# Mutations at the interface between a nanobody and Paragonimus actin depolymerizing factor

The target was actin depolymerizing factor from Paragonimus.

Target sequence: MASGIKANDHCFEVYNDIKRKRKYLYAIFKIVAADIVVDKTSDPGATFDDFFEDMKQRTESGCYAVLDFSAPGISGSHLVFTSWICDSLPVKTKMLYASSKDAFRRALDGIKFHIQASDLSEISLPSMTSAALVALNLHPIS

Starting nanobody (VHH), numbered sequentially along the chain like the target: QVQLVESGGGLVQAGGSLRLSCAASGSTFIILITGWYRQAPGKQRELVAAIARNGITEYADSVKGRFTLSRDNAKNTVYLQMNSLKPEDTAVYYCNVDGVEEYWGQGTQVTVSS

Co-folded model of the target and the binder:
């Protein structure tokens, strides 16, 4: 019987480097054949704007990401899982990412909240801040 | 290598029903998505319905509410229940499996008379 899509060991190594060592601000993952693989890790000194631009560049391909998220009004930083599946992607591509999302996210222990984005505005700083506030049961800063 | 065997096509009056079957067999293969496509004369092949390994389904807008995709994992078989058939559904229906490699069935004719 054929197996489903699995994340390779390198994905978990990179995730643990973020979670335990804070080595990267974010990492981006993609599906290649039947595997989830690391596409990119953030450069030293990366910012949210660098993350947003990397996600924007993947509008035509889709991706997953893990980001060590922080924002004004939120104490500390928190690991967020993002599934970026633009509505305009080919149906098979959307199905592959949608079907693999929960298994991959659940294998990443320590994710605080997750975002399912079909539009680029849903991964903007304001939108992610709003999602973080809801997930953390906090009130928005006025 | 993978072999796909379609069955269940035929001639039916408008408003009728048909159930298509696609049985997959072969030595070793990785299947991530299984589905049905159709092609009417002079038209491009289009997606009708697809199901991912975890059960997520997608349907073409033109068939939503009328067609239902289901799967029997014990038999490696996917079914397309087609209800309320219209003449516009007339086409050759192809089973497709996709993953590391993509495979197509030979097709089964569905003809809906008015």
């Amino acid at each position: 019987m054929a197996s489903g899509i699995k994340a390779n060991d390198h994905c978990f190594e990179v995730y643990n480097d973020i979670k335990r060592k804070r080595k990267y601000l974010y990492a981006i993952f993609k599906i290649v054949a039947a595997d989830i693989v690391v596409d990119k890790t953030s450069d030293p000194g990366a910012t949210f704007d660098d993350f947003f631009e990397d996600m924007k560049q993947r509008t035509e391909s889709g991706c997953y990401a893990v980001l060590d998220f922080s924002a004004p009004g939120i104490s500390g930083s928190h690991l967020v899982f993002t599934s970026w599946i633009c509505d305009s992607l080919p149906v098979k591509t959307k199905m592959l990412y949608a079907s693999s999302k929960d298994a991959f996210r659940r294998a990443l222990d320590g994710i605080k909240f997750h975002i399912q984005a079909s539009d680029l505005s849903e991964i903007s700083l304001p939108s992610m801040t709003s999602a973080a506030l809801v997930a953390l049961n906090l009130h928005p800063i006025s | 290598q993978v072999q796909l065997v379609e069955s269940g096509g035929g001639l039916v009056q408008a408003g009728g029903s048909l159930r298509l079957s696609c049985a997959a067999s072969g030595s070793t293969f990785i299947i991530l998505i299984t589905g049905w496509y159709r092609q009417a004369p002079g038209k491009q092949r289009e997606l009708v319905a697809a199901i991912a390994r975890n059960g997520i389904t997608e349907y073409a807008d033109s068939v939503k509410g009328r067609f239902t995709l289901s799967r029997d994992n014990a038999k490696n078989t996917v079914y397309l229940q087609m209800n309320s058939l219209k003449p516009e559904d007339t086409a050759v229906y192809y089973c497709n499996v996709d993953g590391v490699e993509e495979y197509w069935g030979q097709g089964t004719q569905v003809t809906v008379s008015s």

All structures and effects on binding were computed rather than measured, and may be mistaken.

## A52F

In the A52F variant, the bond with the target was predicted to be far weaker than in the starting design, which served as the running best. Ala52, in the binder's CDR2, had only grazed Met95 and Ser99 on a target helix. The candidate could not be placed reliably on the target, but a plausible reading is that a phenyl ring needed more room than this spot offered.

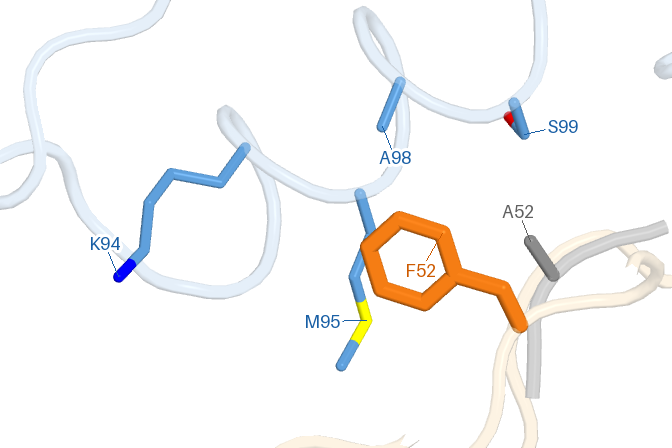
The A52F site near target Lys94, Met95, Ala98 and Ser99, with the old side chain in gray, the new one in orange and target residues in blue. Throughout, dashed lines are the polar contacts of just the one model drawn; the text counts only contacts that most of the models share.

## A50G

Relative to the running best, A50G made the modelled interaction weaker. The methyl group of Ala50 in CDR2 had rested against the target's Met95. The mutant's position was uncertain, though glycine would remove this nonpolar contact and might also loosen the backbone.

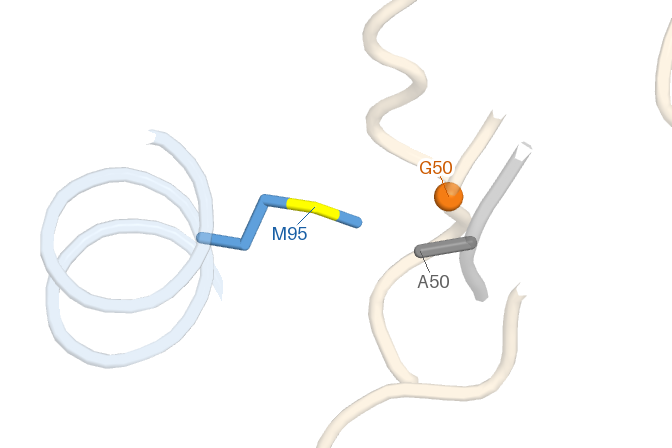
The A50G site with target Met95.

## F29M

The F29M mutant was expected to bind less avidly than the running best. Phe29 in CDR1 had merely brushed the target's Ala2, and no dependable complex emerged with methionine. So marginal a contact does not explain the loss; the ring may instead have supported the binder's own loop.

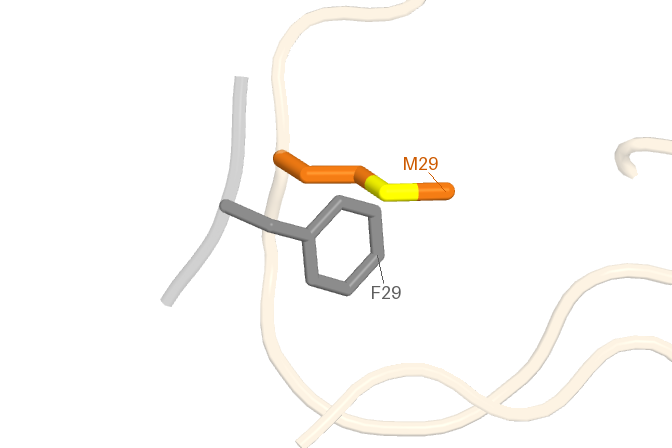
The F29M site, with no target residue close enough to be drawn.

## I30L/N54D

In the I30L/N54D variant, the computed bond was weaker than in the running best. Ile30 in CDR1 had lain against Ala34 in a target loop, while Asn54 in CDR2 had touched the target's Ser99 and hydrogen-bonded to its backbone. Leucine shifted a branch point and aspartate added a charge, but the binding mode was unresolved and neither could be blamed from this candidate alone.

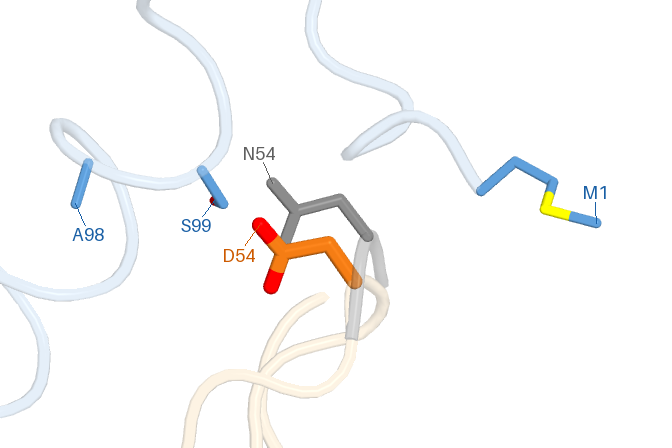
The N54D site of the double mutant, with target Met1, Ala98 and Ser99.

## I33Q

Compared with the running best, I33Q made the predicted interaction far weaker. Ile33 in CDR1 had nestled against Lys92, Met95 and Leu96 of the target helix. Although the new contacts could not be established, a polar amide probably suited this largely hydrocarbon surface less well than the compact, branched isoleucine.

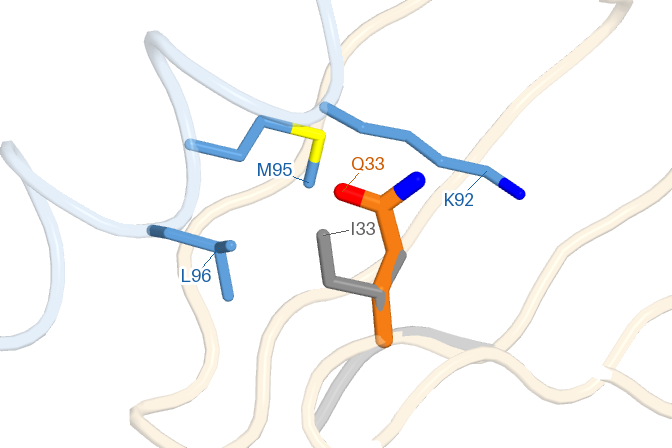
I33Q laid onto the earlier design's pose, with target Lys92, Met95 and Leu96.

## N54L/D98A

The N54L/D98A mutant was predicted to hold the target less tightly than the running best. It gave up the CDR2 amide of Asn54, which had bonded to the backbone of target Ser99, and the CDR3 carboxylate of Asp98, which had formed a salt bridge with target Lys92. Neither replacement side chain can make such bonds. Either loss might have mattered, and no trustworthy structure was available to distinguish them.

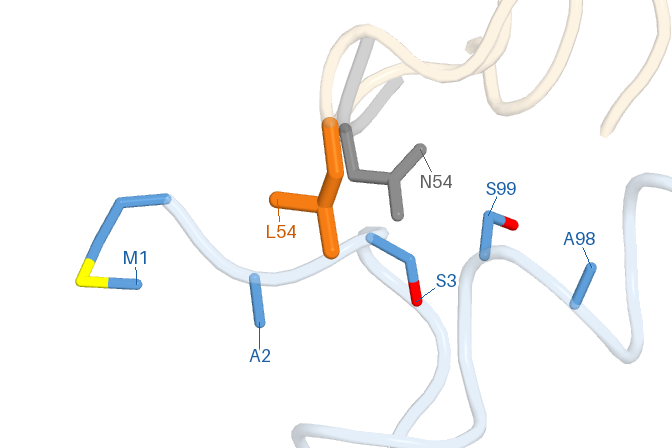
The N54L site of the double mutant, with target Met1, Ala2, Ser3, Ala98 and Ser99.

## I51P

In the I51P variant, the modelled bond was far weaker than in the running best. Ile51 in CDR2 had made only glancing contact with the target's Met95, and the mutant found no convincing orientation. Isoleucine here probably helped to shape the binder itself, a role that proline, with its constrained backbone and missing amide hydrogen, would fill poorly.

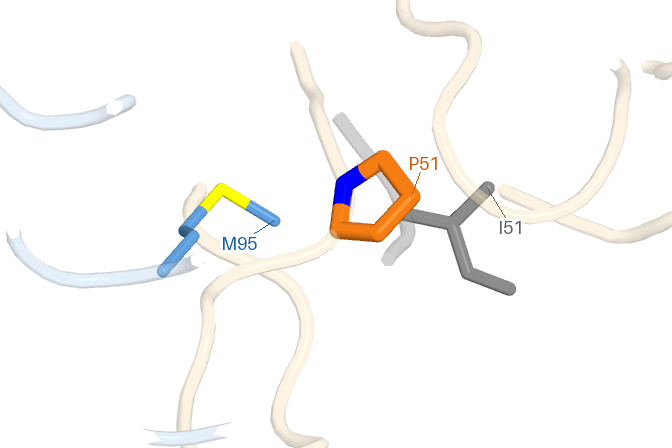
I51P superimposed on the earlier design's pose, with target Met95.

## E58D/N96Y

Against the running best, E58D/N96Y greatly weakened the computed interaction. Glu58 in CDR2 had lain across the target's Val91 and Met95, and Asn96 in CDR3 had hydrogen-bonded to the target's Lys92. The shorter aspartate might have covered less of the nonpolar patch, and tyrosine might have crowded the lysine. Both ideas remained conjecture, since the mutations came together and the complex was poorly defined.

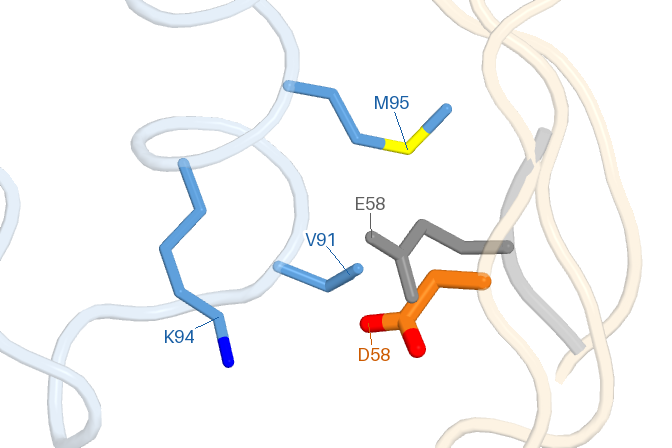
The E58D site of the double mutant, with target Val91, Lys94 and Met95.

## L32W/I33M

The L32W/I33M mutant was expected to bind far less avidly than the running best. In CDR1, Leu32 had fitted between the target's loop residues Gly4 and Ile5 and its helical Leu96, while Ile33 had met Lys92, Met95 and Leu96. No reliable arrangement was obtained. Both replacements were hydrophobic, which suggests that shape mattered here as well as nonpolar character, though their effects could not be separated.

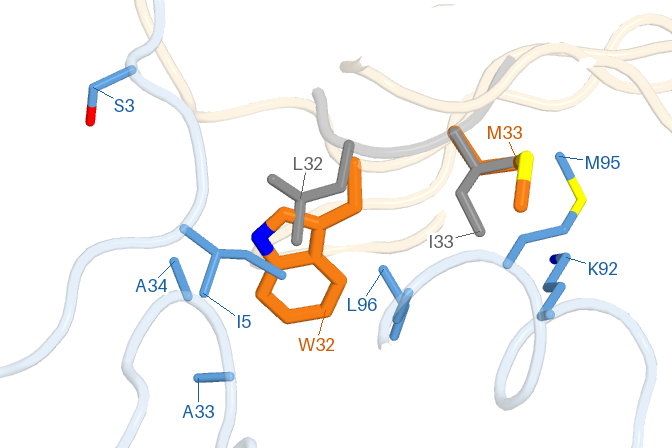
L32W/I33M laid onto the earlier design's pose, with target residues including Ile5, Ala34, Lys92, Met95 and Leu96.

## E102H

In the E102H variant, the bond was predicted to be weaker than in the running best. Glu102 in CDR3 had formed a salt bridge with the target's Lys92. The mutant's placement was doubtful, but histidine carries no negative charge, so loss of that attraction is the simplest inference.

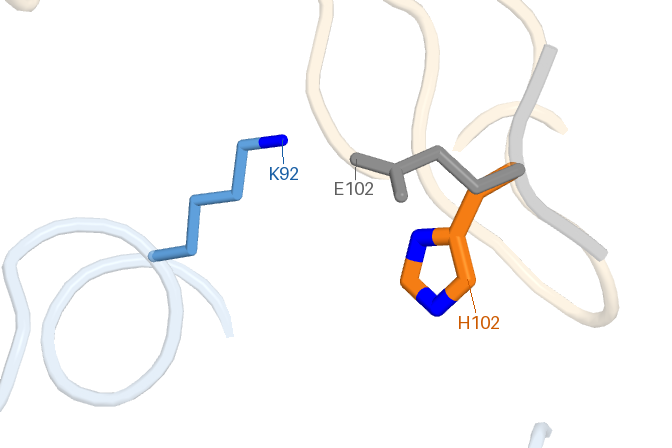
The E102H site with target Lys92.

## I30V/T57P

Relative to the running best, I30V/T57P weakened the modelled interaction. Ile30 in CDR1 had contacted the target's Ala34, whereas Thr57 in CDR2 had scarcely reached the target's Met95. Valine might have shortened the first contact, or proline might have distorted the CDR2 backbone; the uncertain complex settled neither possibility.

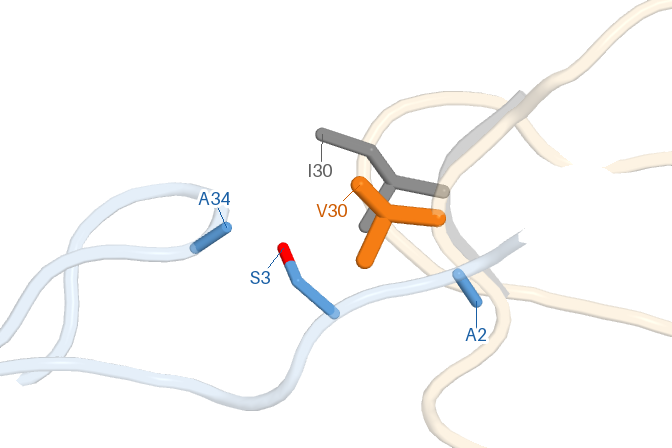
The I30V site of the double mutant, with target Ala2, Ser3 and Ala34.

## I51F

The I51F mutant was computed to bind less avidly than the running best, which was still the starting design. Its contacts could not be assigned, and the faint approach of Ile51 to the target's Met95 offered little explanation. As with proline, the likelier cause was a disturbance within CDR2, here from a bulky ring.

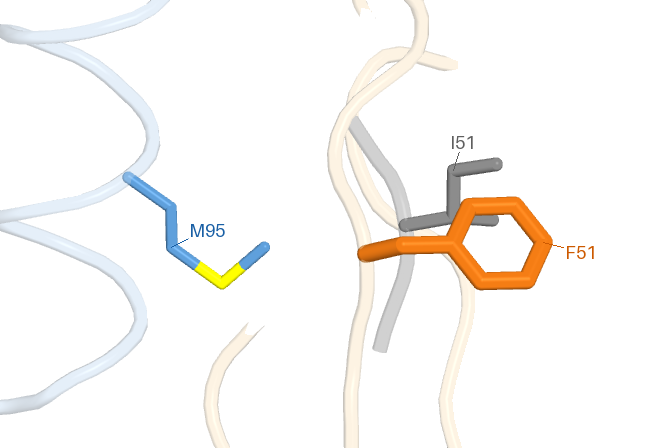
The I51F site with target Met95.

## R53Y

In the R53Y variant, the predicted bond was far stronger than in the running best. Arg53 in CDR2 had rested only on the target's Ser3. Tyr53 instead lay against Gly4, Ile5 and Ser99 and hydrogen-bonded to Ser100, thereby spanning the target's N-terminal loop and its helix. The gain probably came from pairing a flat ring, suited to the exposed glycine and nonpolar isoleucine, with a hydroxyl able to reach a serine. This candidate became the running best.

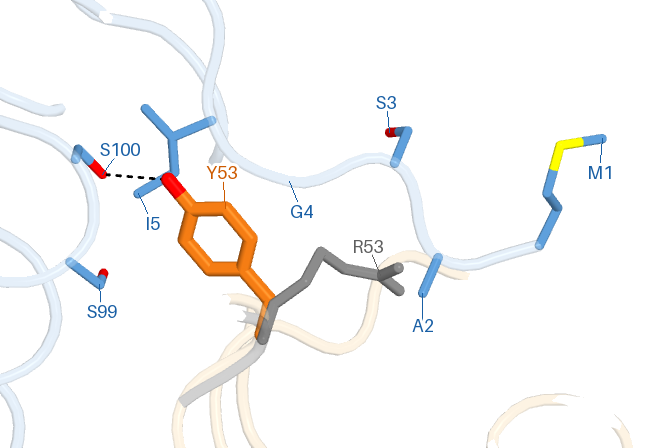
The R53Y site with target residues including Ser3, Gly4, Ile5, Ser99 and Ser100.

## T57L/E58W

Relative to the running best, T57L/E58W made the computed interaction stronger. In CDR2, Leu57 stayed as marginal to the target's Met95 as threonine had been, and Trp58 covered the target's Val91 and Met95, as glutamate had. Elsewhere, the binder's framework Tyr37 formed a hydrogen bond to target Lys92, as it had in the starting design, while the binder's Ile33 lost contact with Met95.

An indole plausibly suited the nonpolar valine and methionine better than a charged side chain, but neither mutation was tested alone. Both were carried forward with R53Y.

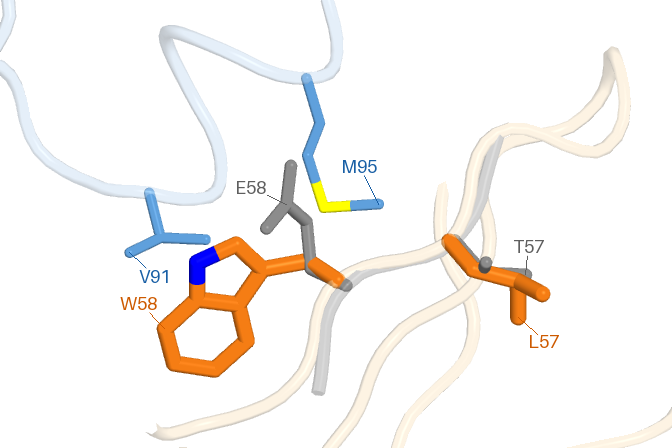
The T57L/E58W sites with target Val91 and Met95.

## L32Y

The L32Y mutant was expected to bind far less avidly than the running best. Leu32 in CDR1 had by then been touching the target's Gly4, Ile5, Ala34 and Leu96; tyrosine lost Gly4, reached Ala33 and kept the rest. Around it, the binder's Ile30, Ile33 and Tyr53 parted from the target's Ala34, Leu96 and Ile5, respectively. The larger ring seemed to wedge the surfaces apart, a reading consistent with the earlier candidate containing Trp32. Leucine was retained.

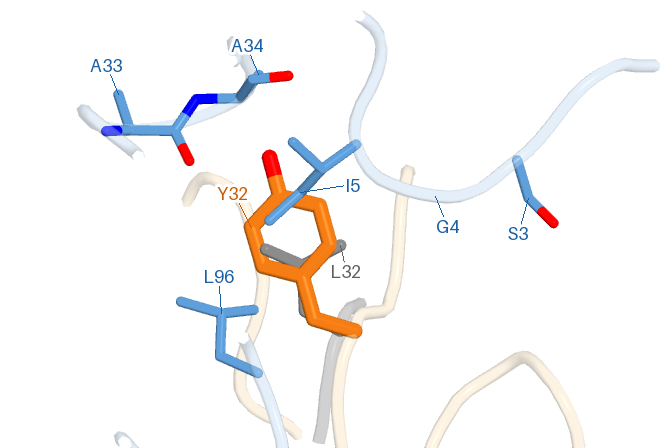
The L32Y site with target Ser3, Gly4, Ile5, Ala33, Ala34 and Leu96.

## N54W

In the N54W variant, the modelled bond was far weaker than in the running best. Trp54 in CDR2 preserved the asparagine's contact and backbone hydrogen bond with the target's Ser99, and also reached the target's Ala103. The binder's Ile31 and Asn76 picked up target Met1, but its Leu32 lost Ala34 and its Tyr53 lost Ser99. These shifts do not clearly account for so large a drop, although the bulky indole may have unsettled a better fit nearby. The mutation was not kept.

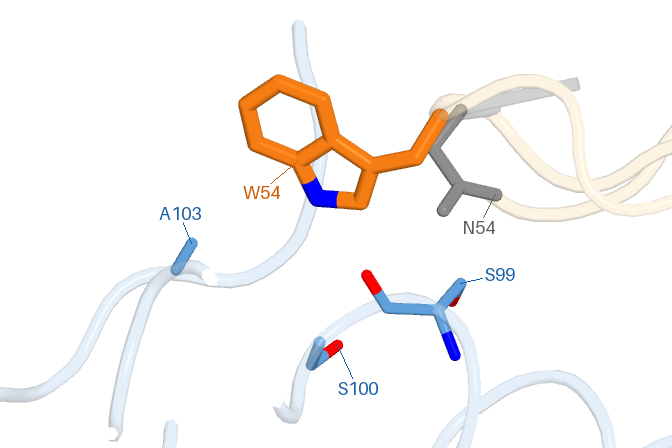
The N54W site with target Ser99, Ser100 and Ala103.

## N54D

Relative to the running best, N54D left the predicted interaction about as strong as before. Asp54 in CDR2 still touched and hydrogen-bonded to the target's Ser99, although the bond was no longer assigned to the backbone. A small polar side chain thus appeared sufficient, charged or not. This cast suspicion on I30L in the earlier I30L/N54D candidate, though the background had since changed. Asn54 stayed in place.

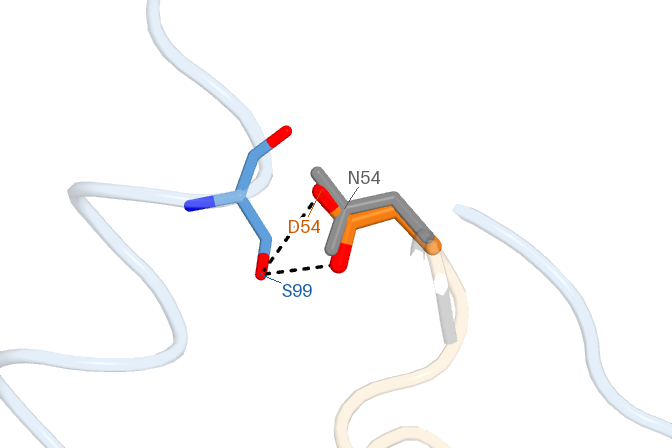
The N54D site with target Ser99.

## I56L

The I56L mutant was predicted to bind more avidly than the running best. Ile56 in CDR2 had lain against the target's Ala98 and Ser99; leucine kept both and added Met95. Moving the branch farther from the backbone apparently let a side chain of the same size cover more of the helix. The mutation was carried forward.

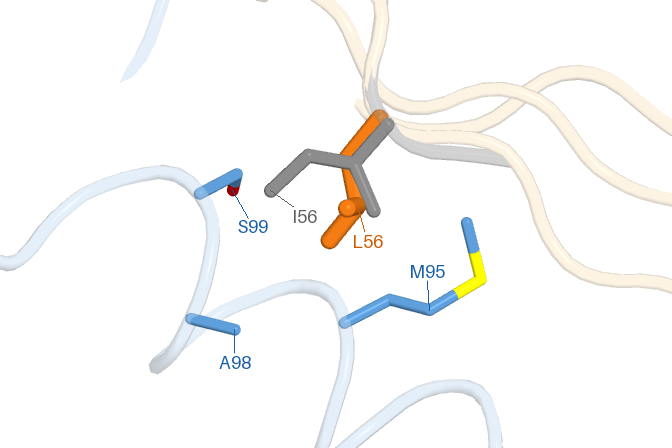
The I56L site with target Met95, Ala98 and Ser99.

## The resulting design and the preferences of the target

The best design overall was R53Y/I56L/T57L/E58W, with all its mutations in CDR2. It had a confidently modelled interface and was predicted to bind far more strongly than the starting nanobody.

Final sequence: QVQLVESGGGLVQAGGSLRLSCAASGSTFIILITGWYRQAPGKQRELVAAIAYNGLLWYADSVKGRFTLSRDNAKNTVYLQMNSLKPEDTAVYYCNVDGVEEYWGQGTQVTVSS

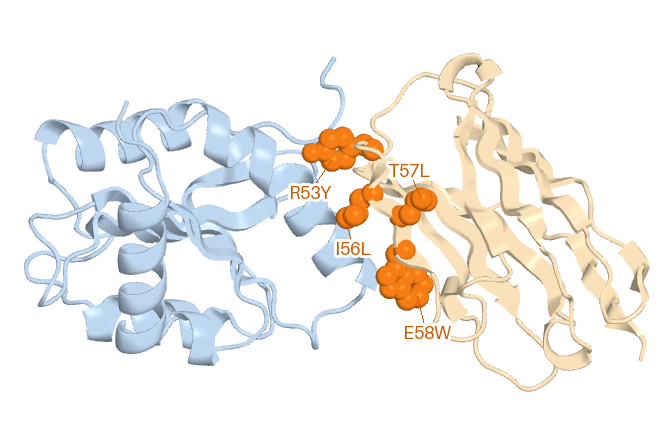
The whole final complex, with the target in pale blue, the binder in pale orange and the side chains that differ from the start as orange spheres.

The predictions favored nonpolar coverage of the target's helical Val91, Met95, Leu96 and Ala98, supplied by the binder's Ile33, framework Leu47, Ala50, Leu56 and Trp58. They favored acidic and hydrogen-bonding partners for the target's Lys92, namely the binder's Asp98, Glu102, Tyr37 and Asn96. At the target's Ala2, Gly4, Ile5 and Ala34, the models preferred the binder's aliphatic Ile30 and Leu32, together with Tyr53, whose ring met the loop while it bonded to target Ser100. Beside target Ser99, a small polar residue sufficed at binder position 54.

The predictions disfavored large rings at binder positions 32, 52 and 54, glutamine in place of Ile33, glycine in place of Ala50, and loss of the charge at 102. They also argued for keeping the binder's Phe29 and Ile51, despite their slight contact with the target.